# Shaping a Nanobody Against Bacterial 30S Ribosomal Protein S23

Our target, 30S ribosomal protein S23: MNVKVIKSYRDLIVWQKAHALGKKVIEICSKFPNIEEARIIKKQFIRAATSIPANIAEGYGGNKGRVFQNSLTIARRETTETDYWLLLSYELGYISHVSIKIFID

Our starting nanobody: EVQLVESGGGLVKPGGSLRLSCAASGFTFSLAAMAWFRQAPGKEREFVSKIFIIGILEYADSVKGRFTISRDNAKNSLYLQMNSLRAEDTAVYYCARDIPSPGSRSYIWGQGTLVTVSS

Predicted structure:
């Protein structure tokens, strides 16, 4: 009896890792100081990070059954942007040295 | 003062394996996206693999499933495990540090290590 192939983007390991990353970013941003600059950066950081799994899911096209290079290209660009917001947040002191080590590990 | 020193290149038969290392110094390694590129004789330098600060991995289509990028932040080291090597994998392999900048991508390069895949 043949085992059926992946039925949902949720079965994709790359999506699972990106989804977990999005939750980690939301959690670390909750510790940002309550000032206007940090709020602006938090919004961009969360948007970029959560766009990664969203674009993987869109490219997978569950009902359409497609794997799509354009959506994966967008997900890669959002990954680069997420790295940038992480670095900026750390350099501004919104993420402690201890917290960034835990986050990267 | 940034230095990237590759090692682990050599001669290997087709189907064999090789592990490349890159020792990094002069910057905070754990906060840098790192990559491997390669350049075959007479060709342009081409992307092989990247590991982002956040730990997401990227591979060129030609090496997916055969090569694995990894890093050890405690040792300031980047690795490339190369399995199922083919003659077309013959190249000088470069360790690279990605420098984030708007609108363009900049890399700082190592000296390279030669990998030769031949019978």
């Amino acid at each position: 009896m043949n085992v059926k192939v992946i039925k949902s983007y949720r079965d994709l390991i790359v999506w699972q890792k990106a989804h977990a990353l999005g939750k980690k970013v939301i959690e670390i941003c909750s510790k940002f100081p309550n000032i206007e600059e940090a709020r602006i950066i938090k919004k961009q950081f969360i948007r970029a990070a959560t766009s990664i799994p969203a674009n993987i899911a869109e490219g997978y096209g569950g009902n359409k059954g497609r794997v799509f290079q354009n959506s994966l290209t967008i997900a890669r660009r959002e990954t680069t942007e997420t790295d940038y917001w992480l670095l900026l947040s750390y350099e501004l002191g919104y993420i402690s040295h201890v917290s960034i080590k835990i986050f990267i590990d | 003062e940034v230095q990237l020193v590759e090692s682990g290149g050599g001669l290997v038969k087709p189907g064999g394996s090789l592990r490349l290392s890159c020792a990094a110094s002069g910057f905070t390694f754990s906060l840098a996206a790192m990559a491997w590129f390669r350049q075959a004789p007479g060709k342009e330098r081409e992307f092989v693999s990247k590991i982002f600060i956040i730990g997401i991995l990227e591979y060129a289509d030609s090496v997916k499933g055969r090569f694995t990028i990894s890093r050890d932040n405690a040792k300031n080291s980047l690795y490339l495990q190369m399995n199922s090597l083919r003659a077309e994998d013959t190249a000088v392999y470069y360790c690279a540090r990605d420098i984030p900048s708007p609108g363009s991508r900049s890399y700082i390069w190592g000296q390279g290590t030669l990998v030769t895949v031949s019978s």

The site is a helical surface where the target's polar Arg76, Thr79, Thr80 and Asp83 lie among hydrophobic residues such as Leu21, Ile52 and Leu87. The starting binder meets it with the loops CDR1 and CDR2. Numbering runs sequentially along each chain and follows no antibody scheme.

All structures and binding outcomes here are computed, and none has been measured. Each step makes one or more substitutions in the baseline, the best design so far.

## CDR2 and the helical face

Q: We need a binder at least as good as the baseline. Does Phe52→Val clear that bar?

A: No, it is predicted to fall far short. The binder's Phe52 rests against target Thr79, Thr80 and Asp83, whereas the valine variant finds no reliable pose. Removing that packing with nothing to compensate probably unsettles the loop.

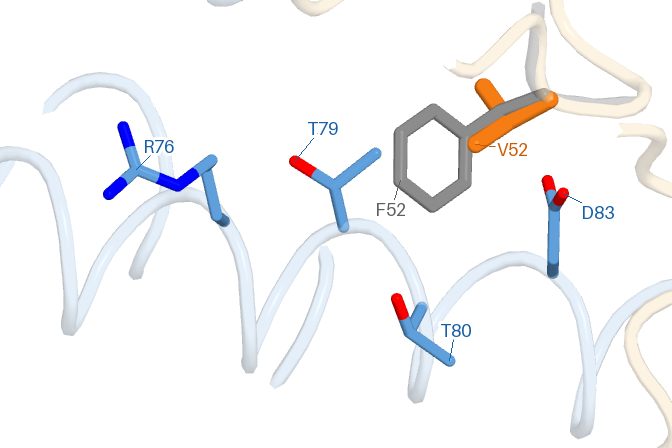
Phe52→Val beside target Thr79, Thr80 and Asp83, with the old side chain gray, the new one orange and target residues blue. Here and below, any dashes link polar atoms that lie close in one sampled model; a bond that most other predictions lack is treated as absent in the text.

Q: Would Phe52→Lys strengthen the binder's grip?

A: No, the modelled grip weakens greatly. We might expect lysine to pair with target Asp83, but no convincing complex forms. Partly burying a charge where the ring lay may cost more than a salt bridge could repay.

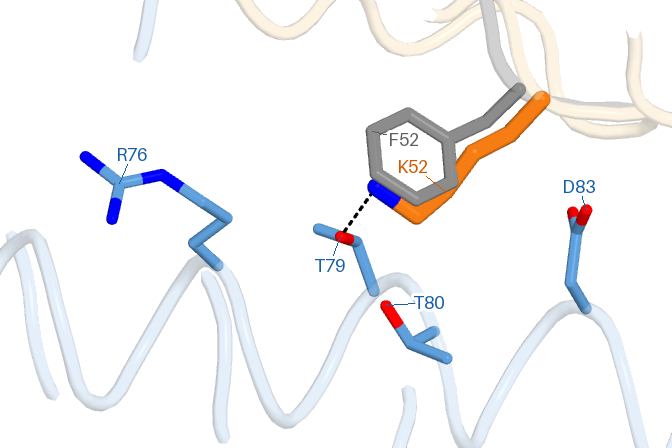
Phe52→Lys beside target Arg76, Thr79, Thr80 and Asp83.

Q: How does Ile54→Arg compare with the baseline in affinity?

A: Its predicted affinity is far lower. The binder's Ile54 nestles among target Leu21, Thr79, Thr82 and Asp83, and its backbone hydrogen-bonds to Asp83. With arginine the placement becomes uncertain, suggesting that this partly hydrophobic recess cannot house a long, charged side chain.

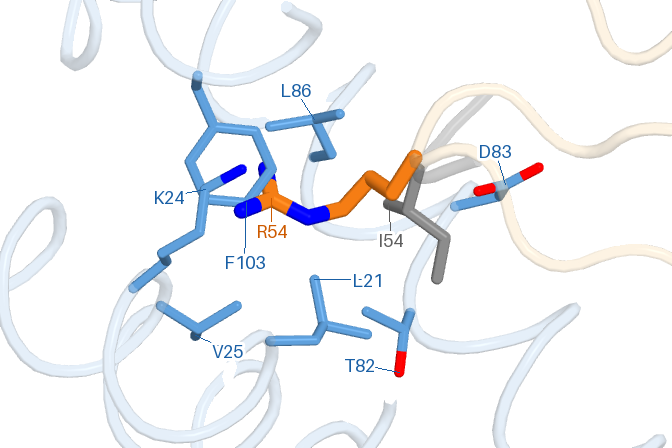
Ile54→Arg laid onto the earlier pose, near target Leu21, Thr82, Asp83 and Leu86.

Q: Where does Glu58→Tyr land relative to the baseline?

A: Above it in predicted binding, so we keep it. Glutamate forms a salt bridge with target Arg76. Tyrosine still leans on Arg76, but also packs against Thr79 and hydrogen-bonds to both Thr79 and the Ala75 backbone. Binder Ile56 gains contact with target Ala18 too. A ring with a polar tip seems worth more here than the charge pair.

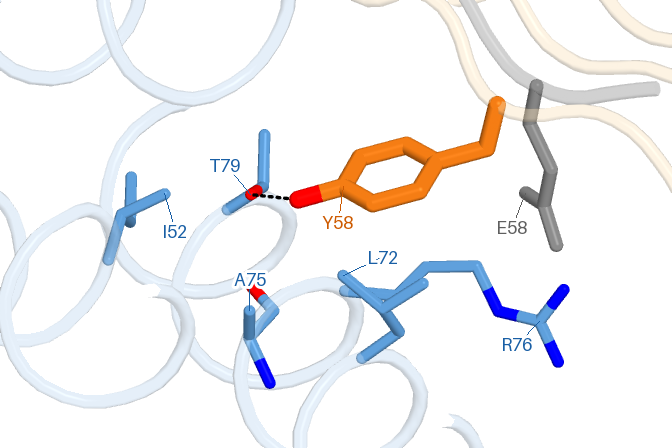
Glu58→Tyr beside target Ala75, Arg76 and Thr79.

Q: What is your verdict on Ile56→Pro: a help, a hindrance, or neither?

A: A major hindrance, the prediction says. The binder's Ile56 covers target Ala18, Ile52 and Thr79, while the proline variant cannot be placed with confidence. Proline has less reach and restricts the backbone, and either could be responsible.

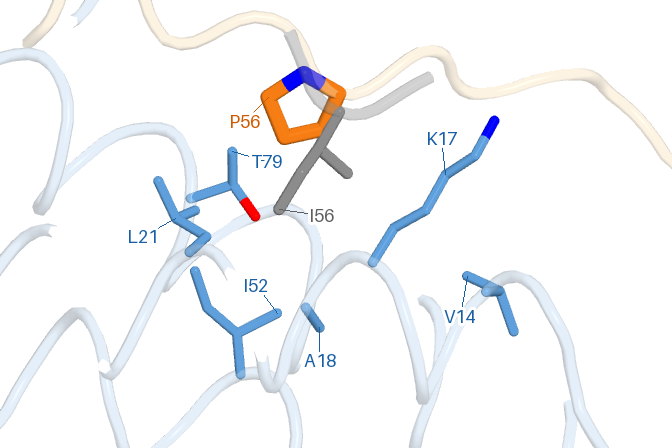
Ile56→Pro beside target Ala18, Leu21, Ile52 and Thr79.

Q: Does Ile54→Val reduce affinity?

A: No, computed affinity rises, and this becomes the baseline. Valine preserves the contact with target Leu21 and the backbone hydrogen bond to Asp83, while its packing shifts from Thr79 and Thr82 to Asp83. Binder Ile56 trades target Ile52 for Lys17 and Leu21. The smaller side chain may let the loop settle more comfortably.

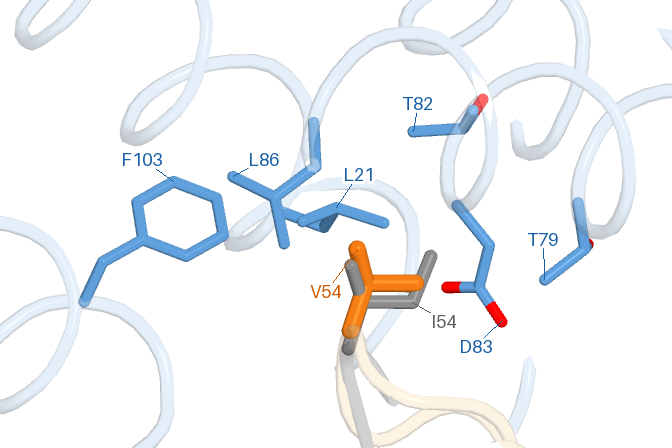
Ile54→Val beside target Leu21, Thr79, Thr82 and Asp83.

## Across CDR1, CDR2 and CDR3

Q: Do Ser30→Phe, Leu31→Tyr and Tyr58→Asn together give a binder at least as good as the baseline?

A: No, they fall short in the prediction. In CDR1, Ser30 only grazes target Ile104, while phenylalanine meets Tyr90, Ile100 and Ile104. Tyrosine at 31 retains target Leu87 and Tyr90 but loses Ile100, and binder Pro100 gains target Asp83, Tyr84 and Leu87. Asparagine at 58 holds target Arg76 but gives up Ala75 and Thr79. That loss may outweigh the gains, though this step cannot separate the substitutions.

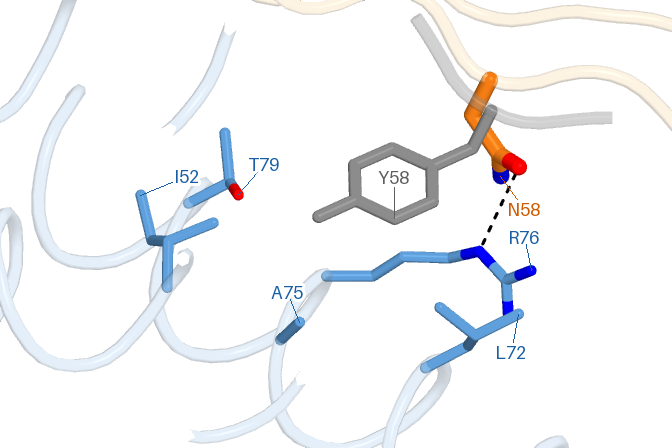
Tyr58→Asn beside target Ala75, Arg76 and Thr79.

Q: Would Pro102→Arg, in CDR3, strengthen the grip?

A: No, predicted binding stays roughly where it was, and proline remains. Neither side chain makes lasting contact with the target in this comparison, which may explain the indifference.

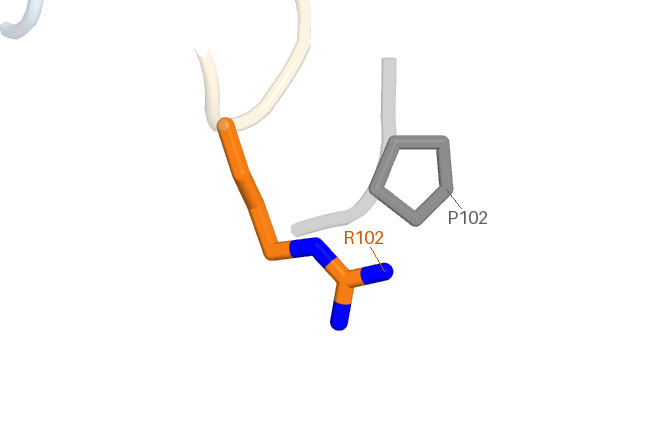
Pro102→Arg with the old binder laid onto the new pose and no target residue close enough to draw.

Q: How does Ile53→Arg, in CDR2, compare with the baseline?

A: It falls far short in modelled affinity. The binder's Ile53 lies against target Asp83 and Leu87, with its backbone hydrogen-bonded to Asp83. Arginine yields no trustworthy pose despite the nearby acid, perhaps because it disturbs both the nonpolar packing and the backbone's position.

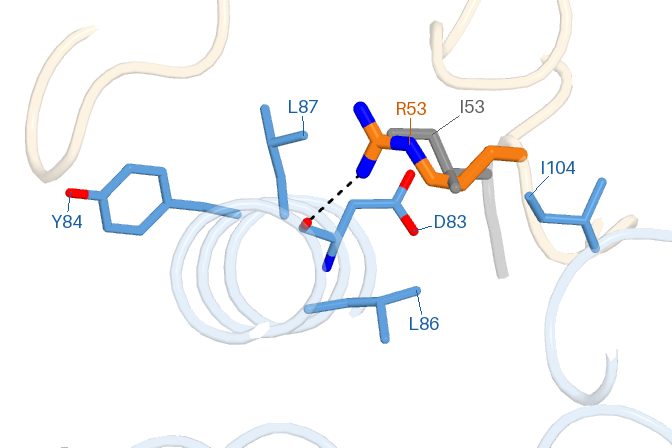
Ile53→Arg beside target Asp83, Tyr84 and Leu87.

Q: Where does Arg105→Leu, in CDR3, land?

A: Below the baseline in predicted binding. Arginine just brushes target Thr80, and leucine has no consistent partner. Elsewhere, binder Leu31 loses target Ile100, while binder Phe47 gains target Arg76 and binder Tyr58 gains packing with target Val14 and Ala75. These mixed shifts do not explain the decline.

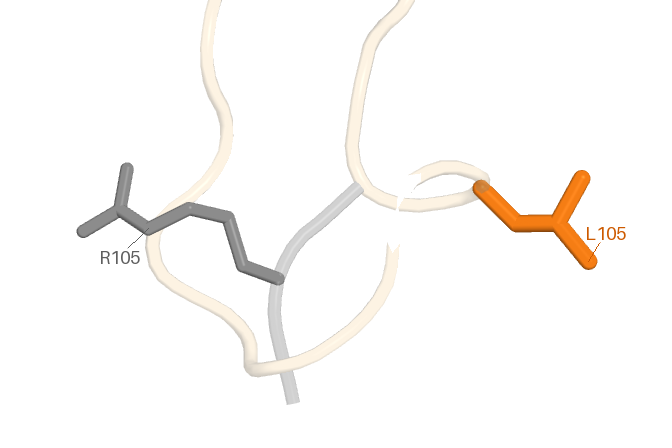
Arg105→Leu with the old binder laid onto the new pose and no target residue near enough to show.

Q: What is your verdict on Phe52→Ser, Tyr58→Glu and Ser106→Pro together?

A: A severe hindrance to predicted binding, with no dependable pose. The binder loses both the ring lying on target Thr79, Thr80 and Asp83 and the ring engaging Ala75, Arg76 and Thr79. Its Ser106 has no stable contact, though proline could reshape CDR3. We cannot apportion the blame.

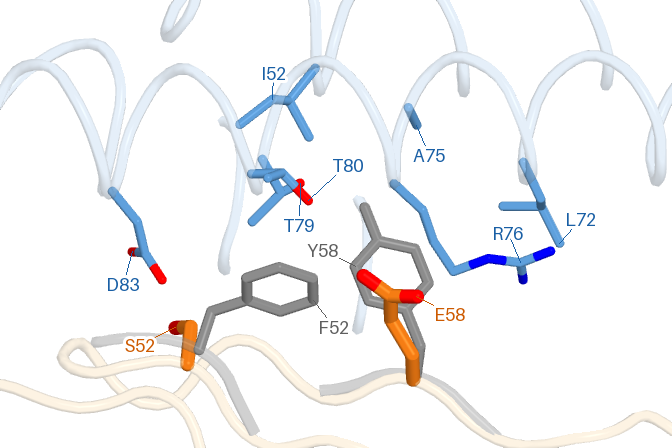
Tyr58→Glu and Phe52→Ser laid onto the earlier pose, near target Arg76, Thr79, Thr80 and Asp83.

Q: Does combining Phe52→Ala, Asp98→Glu and Gly103→Arg reduce affinity?

A: No, predicted affinity increases, and all three enter the baseline. Alanine only skims target Thr79 and Asp83 and leaves Thr80. In CDR3, the longer glutamate reaches Thr80 with packing and a hydrogen bond that aspartate lacked, despite approaching the like charge of target Asp83. Binder position 103 has no lasting contact before or after.

Elsewhere, binder Phe47 and Lys50 settle against target Arg76, and binder Leu31 reaches target Ile104. Binder Ile56 leaves target Lys17, and Tyr58 loses a hydrogen bond to the target's Arg76 backbone. The new contacts may compensate for the missing ring, but no single substitution can take the credit.

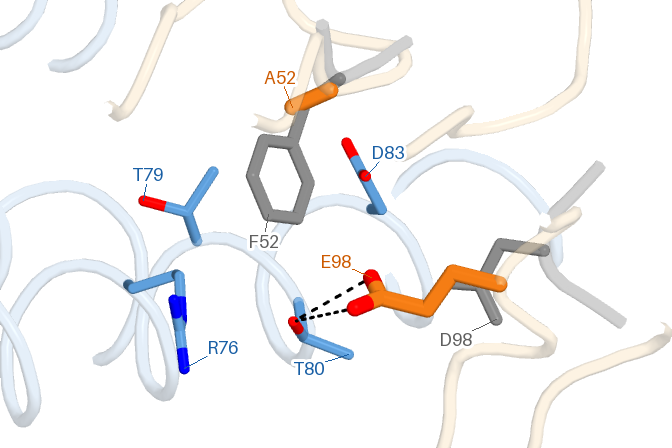
Phe52→Ala and Asp98→Glu beside target Arg76, Thr79, Thr80 and Asp83.

## CDR2 and its neighbours on the target

Q: Is the Leu57→Val variant at least as good as the baseline?

A: Yes, it is predicted to roughly match it, and with no clear gain leucine stays. Either residue makes only glancing contact with target Val14, so little seems at stake.

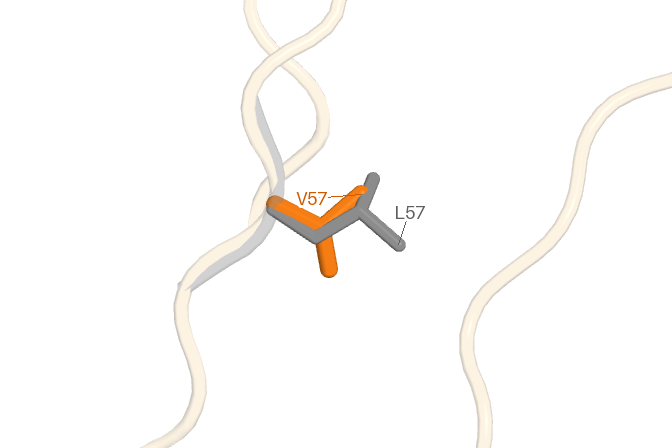
Leu57→Val, with no target residue close enough to draw.

Q: Would Tyr58→Glu on its own strengthen the grip?

A: No, the computed grip weakens. Glutamate still touches target Arg76 but loses the packing and hydrogen bonds at Ala75 and Thr79. Binder Phe47 and Lys50 also leave Arg76, and binder Ile56 exchanges target Ile52 for Lys17. Tyrosine may therefore help seat its neighbours.

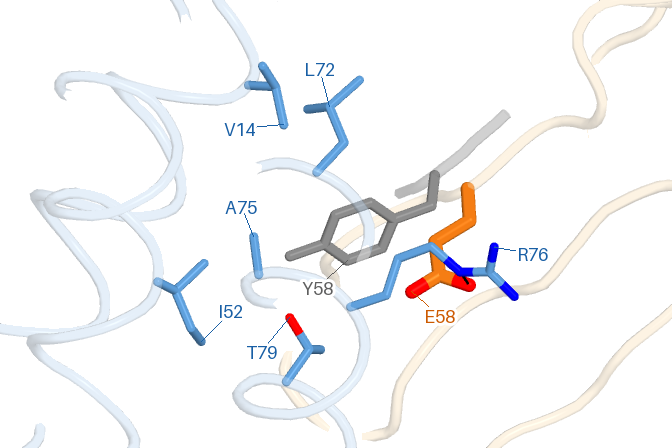
Tyr58→Glu beside target Ile52, Ala75, Arg76 and Thr79.

Q: How does Ala52→Lys compare with the baseline?

A: Its expected affinity is much lower. Alanine's light touch on target Thr79 and Asp83 gives way to an uncertain placement of the binder. Lysine fares badly whether it replaces phenylalanine or alanine, which suggests that its own length or charge is the trouble.

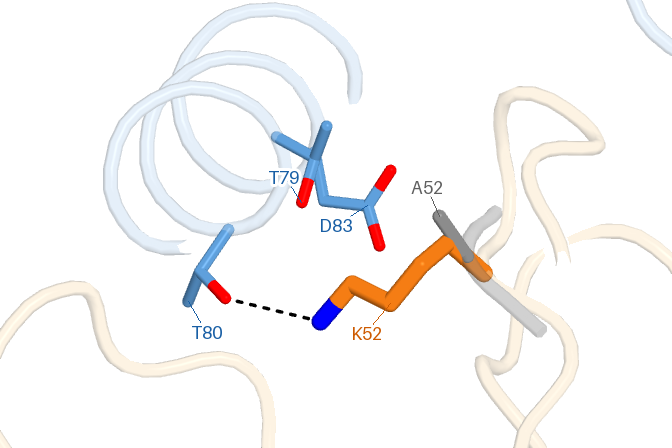
Ala52→Lys beside target Thr79, Thr80 and Asp83.

Q: Where does Tyr58→Asp land?

A: Below the baseline, by prediction. Aspartate makes a salt bridge with target Arg76 but abandons Ala75 and Thr79. Binder Phe47 and Lys50 lose Arg76, and binder Lys64 brings a like charge near it. Binder Leu31 loses target Ile104, while Ile56 gains target Lys17. Again, a charge pair seems a poor exchange for tyrosine's broader fit.

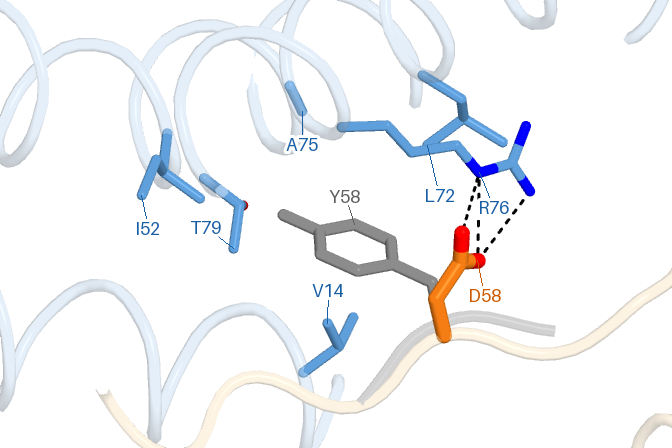
Tyr58→Asp beside target Ala75, Arg76 and Thr79.

## The whole interface

The best design carries Phe52→Ala, Ile54→Val, Glu58→Tyr, Asp98→Glu and Gly103→Arg. Its interface is modelled with confidence, and it is predicted to bind far better than the start.

Its sequence: EVQLVESGGGLVKPGGSLRLSCAASGFTFSLAAMAWFRQAPGKEREFVSKIAIVGILYYADSVKGRFTISRDNAKNSLYLQMNSLRAEDTAVYYCAREIPSPRSRSYIWGQGTLVTVSS

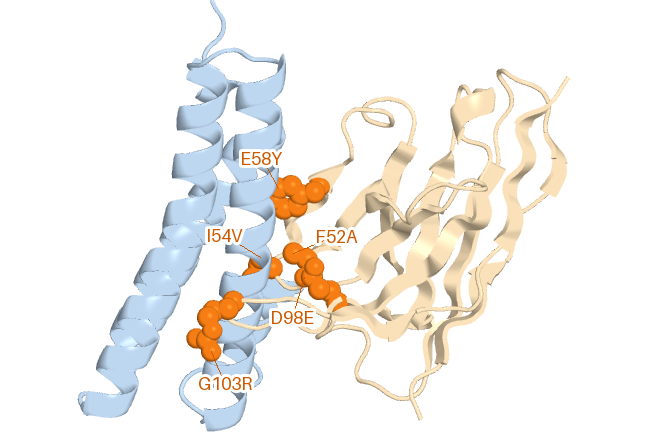
The final complex, with the target pale blue, the binder pale orange and side chains that differ from the start as orange spheres.

So what does this target want? The predictions favor a CDR2 with aliphatic side chains at 53, 54 and 56, covering target Leu87, Leu21, Ala18 and Ile52, while the backbone at 53 and 54 hydrogen-bonds to Asp83. They prefer valine to isoleucine at 54. At 58 they favor tyrosine, which combines packing and hydrogen bonding across target Ala75, Arg76 and Thr79.

Around that core, the modelled binder sets Leu31 against target Tyr90, Ile100 and Ile104, and Pro100 against target Asp83, Tyr84 and Leu87. Its Phe47 and Lys50 rest on target Arg76, while its Lys50 and Glu98 hydrogen-bond to target Thr80. Alanine at 52 is favored in the company of Glu98 and Arg103 but is untested alone.

The predictions argue against long positive side chains at binder positions 52, 53 and 54, however inviting target Asp83 looks. They also disfavor valine as a lone substitution at 52, proline at 56, leucine at 105, and trading Tyr58 for an acid.